The target is the alkaline shock family protein YloU, from Pseudonocardia.

Target sequence: MMRAQLDQLGRIARAVLDCPDVVSLHAGPTGRIASATATGRIVGLLFQGQCLVVGVIAERDTTNAEVTASVRRAVRPLLPGPMAVTVIVSAPRPSTAGV

Starting nanobody, numbered sequentially along the chain: EVQLVESGGGLVQAGDSLRLSCTASGRTSSLYYMAWFRQAPGKEREFVSVIRWSSGSTDYADSVRGRFSISADSAKNTVYLQMNSLKPEDTAVYYCAVQTKEVPAYLHSKYLYSHWGQGTQVTVSS

Predicted starting complex, target first:
């Protein structure tokens, strides 16, 4: 479960981050979009039933619809079968600009 | 685009030390994580060490913890891997890798890294 699961999650994370309209992976508004393993976790990815939930922060001038389409297109080849992909786009939380 | 060049590999005896360097060039404003991986013949490329560029925080694979040390010189866009108490099991091609976006994830996965160097050979004889 450890190496193979981390490789799968790593490939999906890389595909999401390679989208030019994605700034980062994000745990979502309630912090629940994450996959935990014995050696760590990947924030922003969660398999839930027959669905992959992906949390992201989008680039400033990208609509939620645009980034959702980009992420779905990027991860589709990495998923088994017709698994649904739900993308949750969160507002950026700048550590310096907001305070 | 960022380019990575490793150097410092060579042939050494067990118990010796060696220092590897990896210099980044090109679009270096996006360096978030720089890491070392290694690949022995017939084996998968495996994680060795990572440094977070902004904070200097580090992590190591258990097999090298206490023997290897990663450090960075931001003025030179260079990371180093100091390898002490080398063992024949450390024989591998060592690769430098970078992730150019912030990732709140476990950084040991080779699939999280977007750019790679060509590698430098380290051979540790008995």
């Amino acid at each position: 479960m450890m190496r193979a699961q981390l490789d799968q999650l790593g490939r999906i994370a890389r595909a999401v981050l390679d989208c030019p309209d994605v700034v980062s992976l994000h745990a979502g508004p309630t912090g629940r979009i994450a996959s935990a393993t014995a050696t760590g976790r990947i924030v922003g990815l969660l398999f839930q039933g027959q669905c992959l939930v992906v949390g992201v922060i989008a680039e400033r001038d990208t609509t939620n619809a645009e980034v959702t389409a980009s992420v779905r297109r990027a991860v589709r080849p990495l998923l088994p079968g017709p698994m649904a992909v739900t993308v949750i786009v969160s507002a950026p939380r700048p550590s310096t600009a907001g305070v | 685009e960022v380019q990575l060049v490793e150097s410092g590999g060579g042939l050494v005896q067990a118990g010796d030390s060696l220092r590897l360097s990896c210099t980044a060039s090109g679009r270096t404003s996006s360096l978030y994580y720089m890491a070392w991986f290694r690949q022995a013949p017939g084996k998968e490329r495996e994680f060795v060490s990572v440094i977070r560029w902004s904070s200097g925080s580090t992590d190591y694979a258990d097999s090298v913890r206490g023997r290897f040390s990663i450090s960075a010189d931001s003025a030179k866009n260079t990371v180093y891997l100091q390898m002490n108490s080398l063992k024949p099991e450390d024989t591998a091609v060592y690769y430098c890798a970078v992730q150019t976006k912030e990732v709140p994830a476990y950084l040991h996965s080779k699939y999280l890294y977007s750019h790679w160097g060509q590698g430098t050979q380290v051979t540790v004889s008995s």

Every structure and binding outcome here comes from computation, and none has been measured.

Q: How does H to Y at position 108, in the binder's CDR3 loop, look for binding?

A: Unremarkable, with predicted binding about unchanged. H108 has no consistent contact with the target, so there may be little to lose. The variant can't be placed reliably, and the starting design remains the baseline.

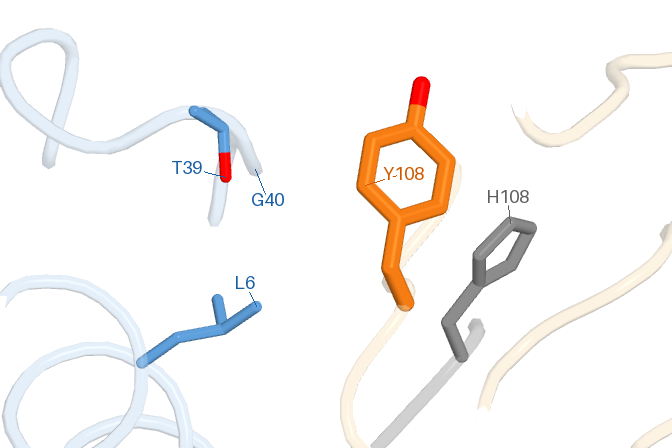
H to Y at position 108 near target L6, T39 and G40, with the old side chain gray, the new one orange and target residues blue. In every panel, a dashed line is a polar contact in that particular model; the text follows the consensus of the predictions, so the two can differ.

Q: Does E to R at position 102, also in CDR3, favour or disfavour binding?

A: It does neither in the prediction. The glutamate only brushes target L17 and S24, and the arginine brushes those and L25. Such a peripheral position seems indifferent to charge reversal. The baseline stays.

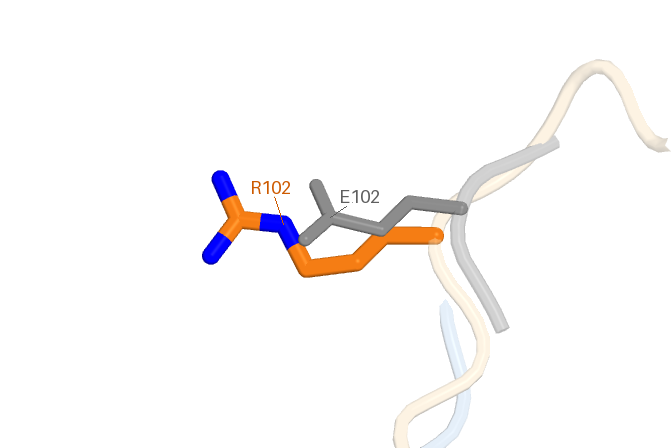
E to R at position 102, with no target residue close enough to draw.

Q: Does Q to K at CDR3 position 99 affect how the binder binds?

A: It seems to: predicted binding weakens. Q99 just grazes target L17, and the lysine variant has no trustworthy pose. That faint contact doesn't explain the loss, though added positive charge may be unwelcome here. Q99 stays.

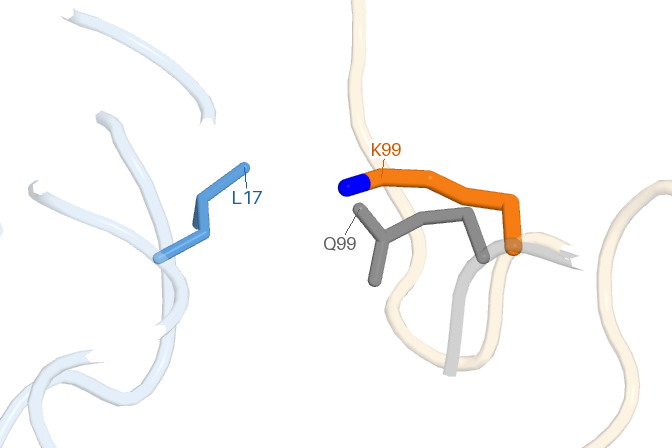
Q to K at position 99, beside target L17.

Q: Is S to A at CDR3 position 114 harmful or helpful?

A: Neither, apparently, as predicted binding holds about level. S114 hydrogen bonds to target R14 through its backbone, which alanine could also do, although the variant's pose is too uncertain to confirm it. The baseline is unchanged.

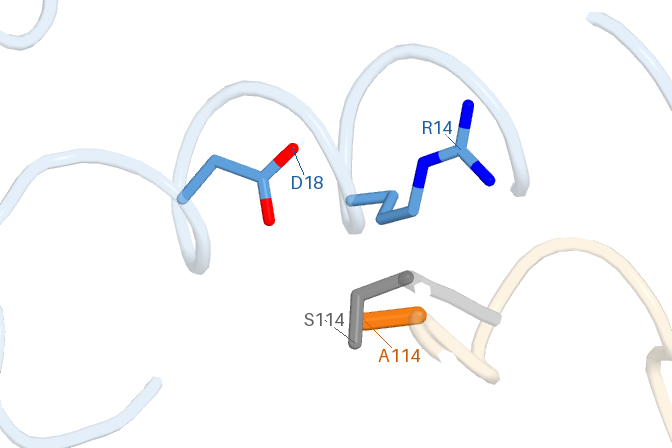
S to A at position 114, with target R14 and D18.

Q: How does K to V at CDR3 position 101 look?

A: Poor; predicted binding deteriorates. K101 lies against target L17 and hydrogen bonds to the backbone of L17, C19 and V22, where a helix gives way to a loop. Exposed carbonyls at a helix end suit a lysine's amino group, and valine has neither the reach nor the donor. That is the likely cause, though the variant yields no dependable pose. K101 stays.

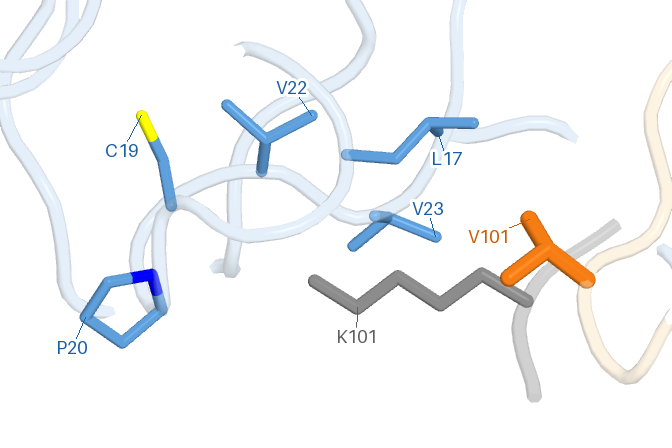
K to V at position 101, with target L17, C19, P20, V22 and V23.

Q: Does Y to D at CDR3 position 111 favour or disfavour binding?

A: It disfavours binding in the model. Y111 rests on the target helix across D7, G10 and R11, and hydrogen bonds to R11. The variant's placement is uncertain, but aspartate probably covers too little of this surface and would bring a negative charge near D7. The tyrosine is kept.

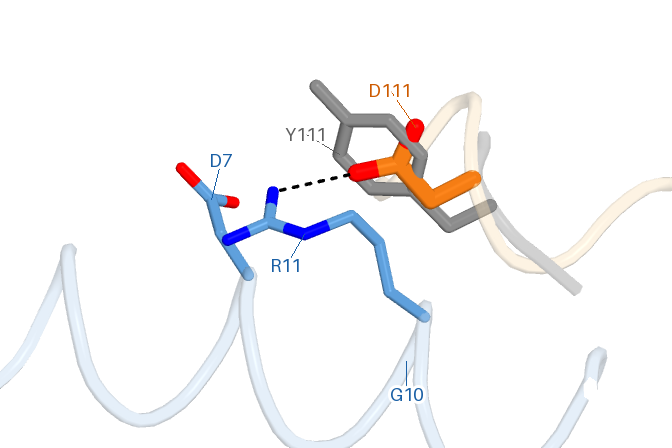
Y to D at position 111, with target D7, G10 and R11.

Q: Does Y to T at CDR3 position 106 affect binding?

A: It seems to: predicted binding improves. The tyrosine contacts target L6, T39 and G40 and makes a backbone-to-backbone hydrogen bond with R41. Threonine gives up T39, keeps the rest, and adds a side-chain hydrogen bond to the R41 backbone. Binder S109 also settles against target L6 and hydrogen bonds to D7.

A small hydroxyl side chain appears to suit this strand edge, and may let the loop sit closer. This variant becomes the baseline.

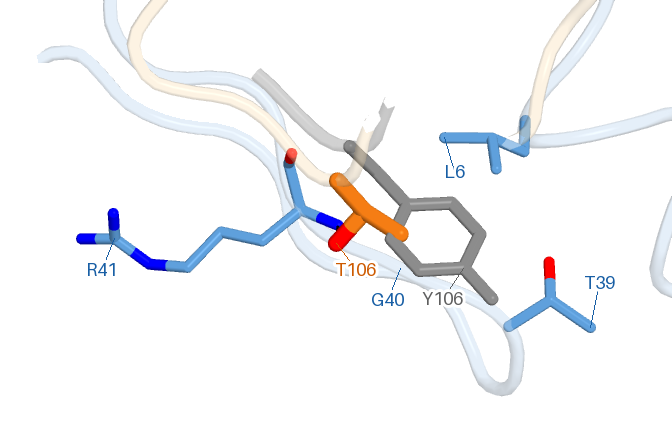
Y to T at position 106, with target L6, T39, G40 and R41.

Q: Is S to Q at CDR3 position 109 harmful or helpful?

A: Harmful, according to the prediction. Serine touches target L6 and D7 and hydrogen bonds to D7. Glutamine reaches instead to target T37, with a hydrogen bond, and to I42. Binder L112 loses target G10, and binder Y113 loses its backbone bond to R14. The longer side chain seems to loosen the loop's hold on the helix, so S109 stays.

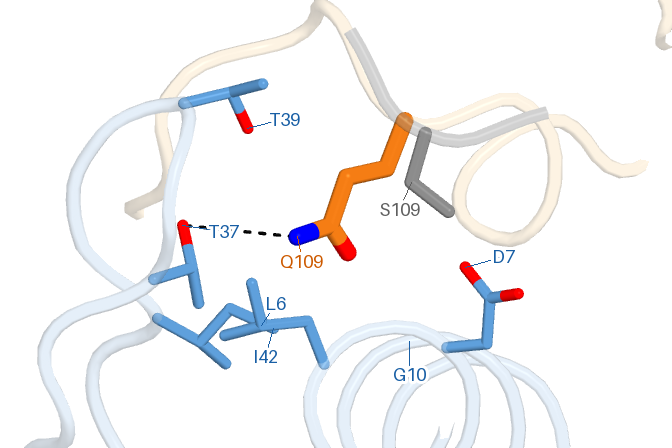
S to Q at position 109, with target L6, D7, G10, T37, T39 and I42.

Q: How does Y to K at CDR3 position 113 look?

A: Very poor; predicted binding deteriorates sharply. Y113 meets the target only through a backbone hydrogen bond to R14, and the variant has no reliable pose, so the contacts don't account for the drop. The ring may support the loop's shape, or lysine may be repelled by R14. The baseline stands.

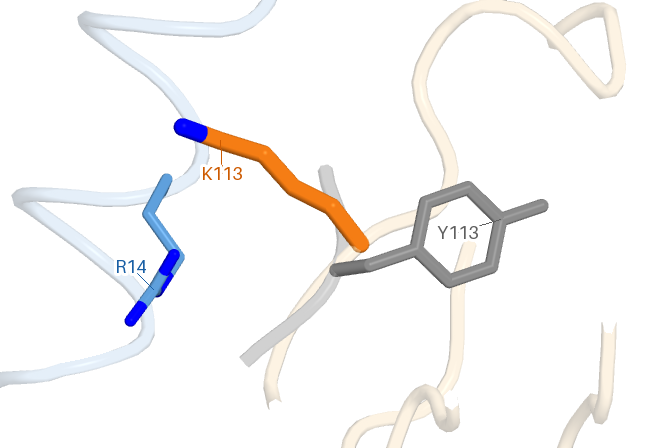
Y to K at position 113 near target R14, with the variant laid onto the earlier design's pose.

Q: Does P to D at CDR3 position 104 favour or disfavour binding?

A: It strongly favours binding in the model. Proline sits against target V43 and shares a backbone hydrogen bond with it. Aspartate preserves both and adds a salt bridge to target R41. Binder V103 gains contact with target L25, while binder Y111 and L112 lose touch with G10.

Pairing an acid with the strand's arginine is the likeliest source of the gain. The new baseline carries D104 and T106.

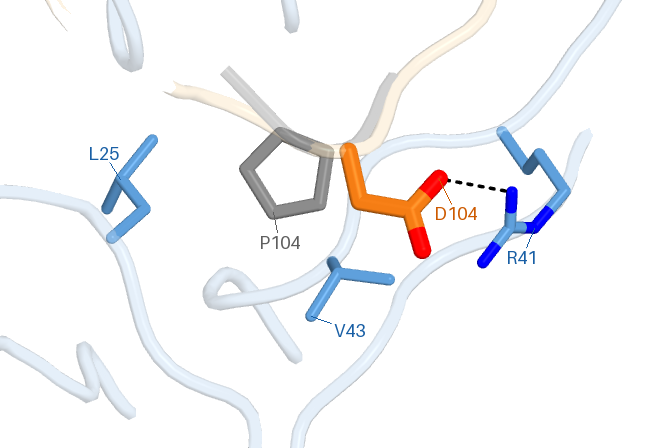
P to D at position 104, with target L25, R41 and V43.

Q: Does Y to R at position 111 affect binding?

A: It seems to: predicted binding weakens greatly. Arginine lies along target D7, G10 and R11, but the tyrosine's hydrogen bond to R11 gives way to two positive charges side by side. Binder S114 also stops resting against target R14. With aspartate faring poorly too, this patch appears to prefer a neutral ring to either charge. Y111 stays.

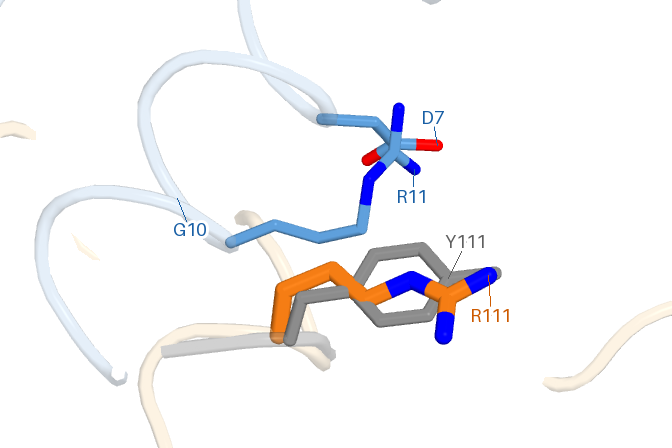
Y to R at position 111, with target D7, G10 and R11.

Q: Is H to G at position 108 harmful or helpful?

A: Harmful, the model suggests. In this baseline, histidine skims target R3 and L6, whereas glycine makes no lasting contact. Those light touches explain little. Since tyrosine was tolerated earlier, glycine's extra flexibility may be the trouble. H108 is retained.

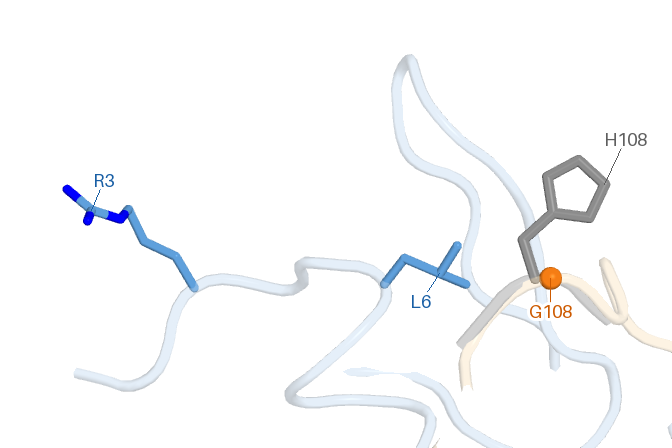
H to G at position 108, with target R3 and L6.

Q: How does T to S at position 106 look?

A: Poor; predicted binding declines. Serine keeps the hydrogen bonds to target R41 and the contact with G40, but no longer reaches L6. Threonine's methyl group probably matters, whether by touching L6 or by steadying the backbone. It beats both a larger and a smaller residue here, and it stays.

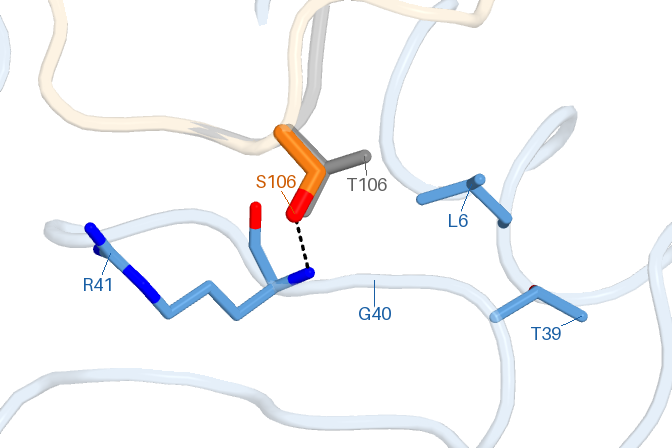
T to S at position 106, with target L6, T39, G40 and R41.

Q: Does V to I at CDR3 position 103 favour or disfavour binding?

A: It is predicted to do neither. Both side chains nestle against target L17 and L25, and binder L112 regains G10 with no clear benefit. This hydrophobic patch seems to accept either branched residue. The baseline keeps valine.

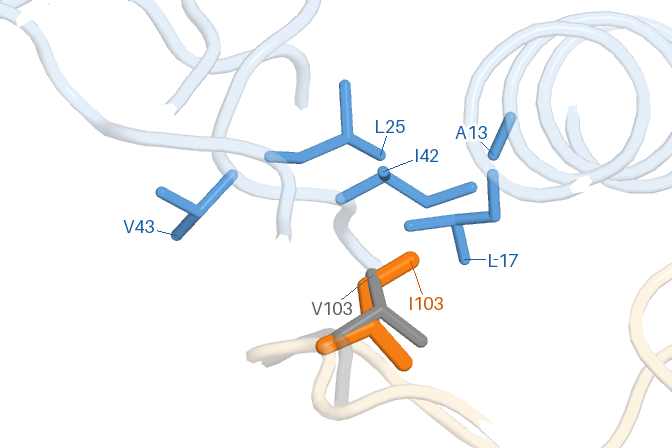
V to I at position 103, with target A13, L17, L25, I42 and V43.

Q: Does S to K at position 109 affect binding?

A: It seems to: predicted binding falls steeply. Lysine still touches target L6, but loses the hydrogen bond to D7 and forms no salt bridge in its place. Binder S114 also loses its packing against target R14. As with glutamine, a long side chain seems unable to do serine's close-range job. S109 stays.

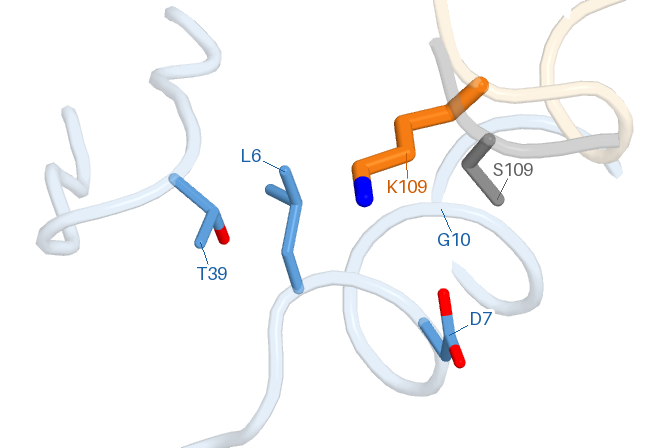
S to K at position 109, with target L6, D7, G10 and T39.

Q: Are Q to I at position 99 and S to D at position 114, made together, harmful or helpful?

A: Helpful, apparently, with predicted binding improved. Q99 grazes target R14 and L17, and isoleucine grazes only R14. At 114, aspartate stays against R14 and trades serine's backbone hydrogen bond for a salt bridge, though it also comes near the like-charged target D18.

Binder Y111 and L112 regain target G10, the backbone bond to R14 passes from binder Y113 to L112, and binder V103 loses target L25. The salt bridge is a plausible contributor, but neither edit is tested alone, so the credit belongs to the pair. Both join the baseline.

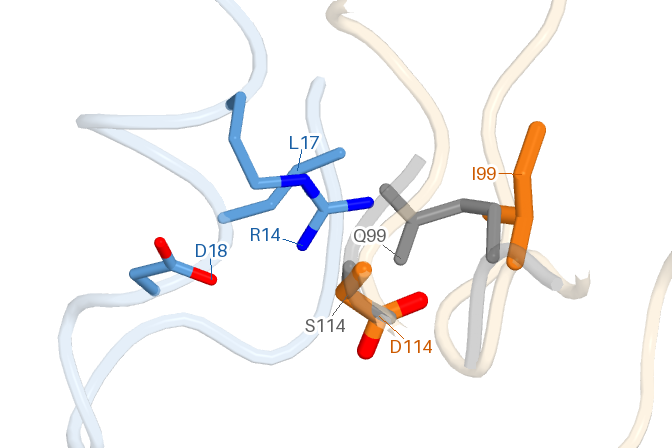
Q to I at position 99 and S to D at position 114, with target R14, L17 and D18.

Q: How does E to R at position 102 look on this baseline?

A: Unremarkable, with predicted binding again about the same. Either residue only brushes target L17, S24 and L25, so the position remains peripheral. E102 stays.

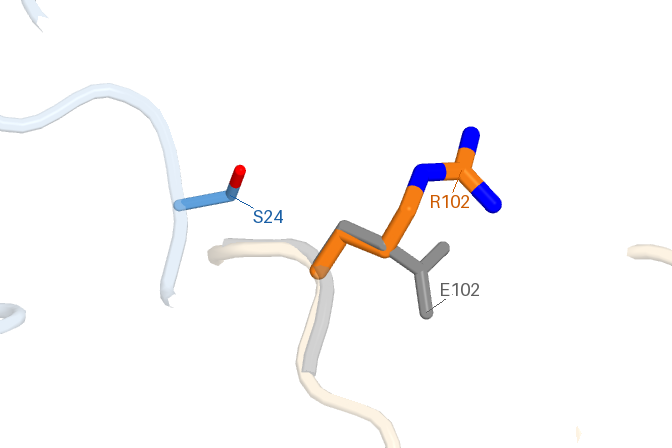
E to R at position 102, with target S24.

The best design overall carries Q to I at position 99, P to D at 104, Y to T at 106 and S to D at 114. It is predicted to bind far better than the start, with a confidently modelled interface.

Final sequence: EVQLVESGGGLVQAGDSLRLSCTASGRTSSLYYMAWFRQAPGKEREFVSVIRWSSGSTDYADSVRGRFSISADSAKNTVYLQMNSLKPEDTAVYYCAVITKEVDATLHSKYLYDHWGQGTQVTVSS

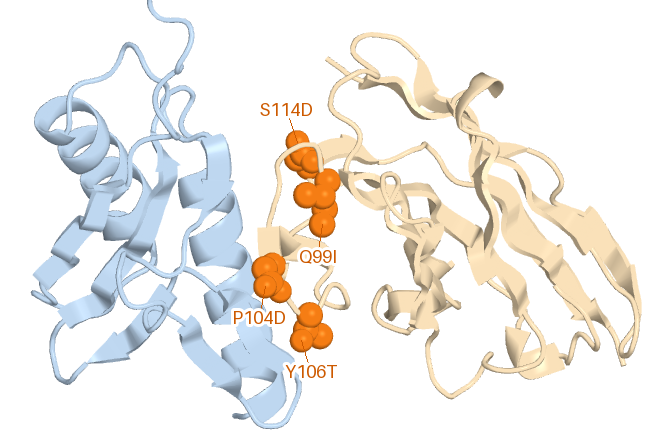
The final complex, with the target pale blue, the binder pale orange and side chains that differ from the start as orange spheres.

The predictions favour a CDR3 that holds both the target's R41 to V43 strand and its D7 to L17 helix. Along the strand, they favour aspartate at binder position 104 to pair with target R41 and threonine at 106 to bond with its backbone, while binder A105 rests on target I42. Between strand and helix, valine or isoleucine at binder position 103 covers target L17.

Along the helix, the predictions favour lysine at binder position 101 for the backbone at the helix end, a short serine at 109 for target D7, and tyrosine at 111 across D7, G10 and R11. Binder L112 covers target G10, and aspartate at 114 pairs with R14, an edit supported only together with isoleucine at 99. Position 102 accepts either charge tried.

The models argue against lysine at binder positions 99 and 113, a charge at 111, long side chains at 109, glycine at 108, and shrinking K101 to valine or T106 to serine. On this arginine-bearing face, no added positive charge improves predicted binding, while both retained aspartates find an arginine partner.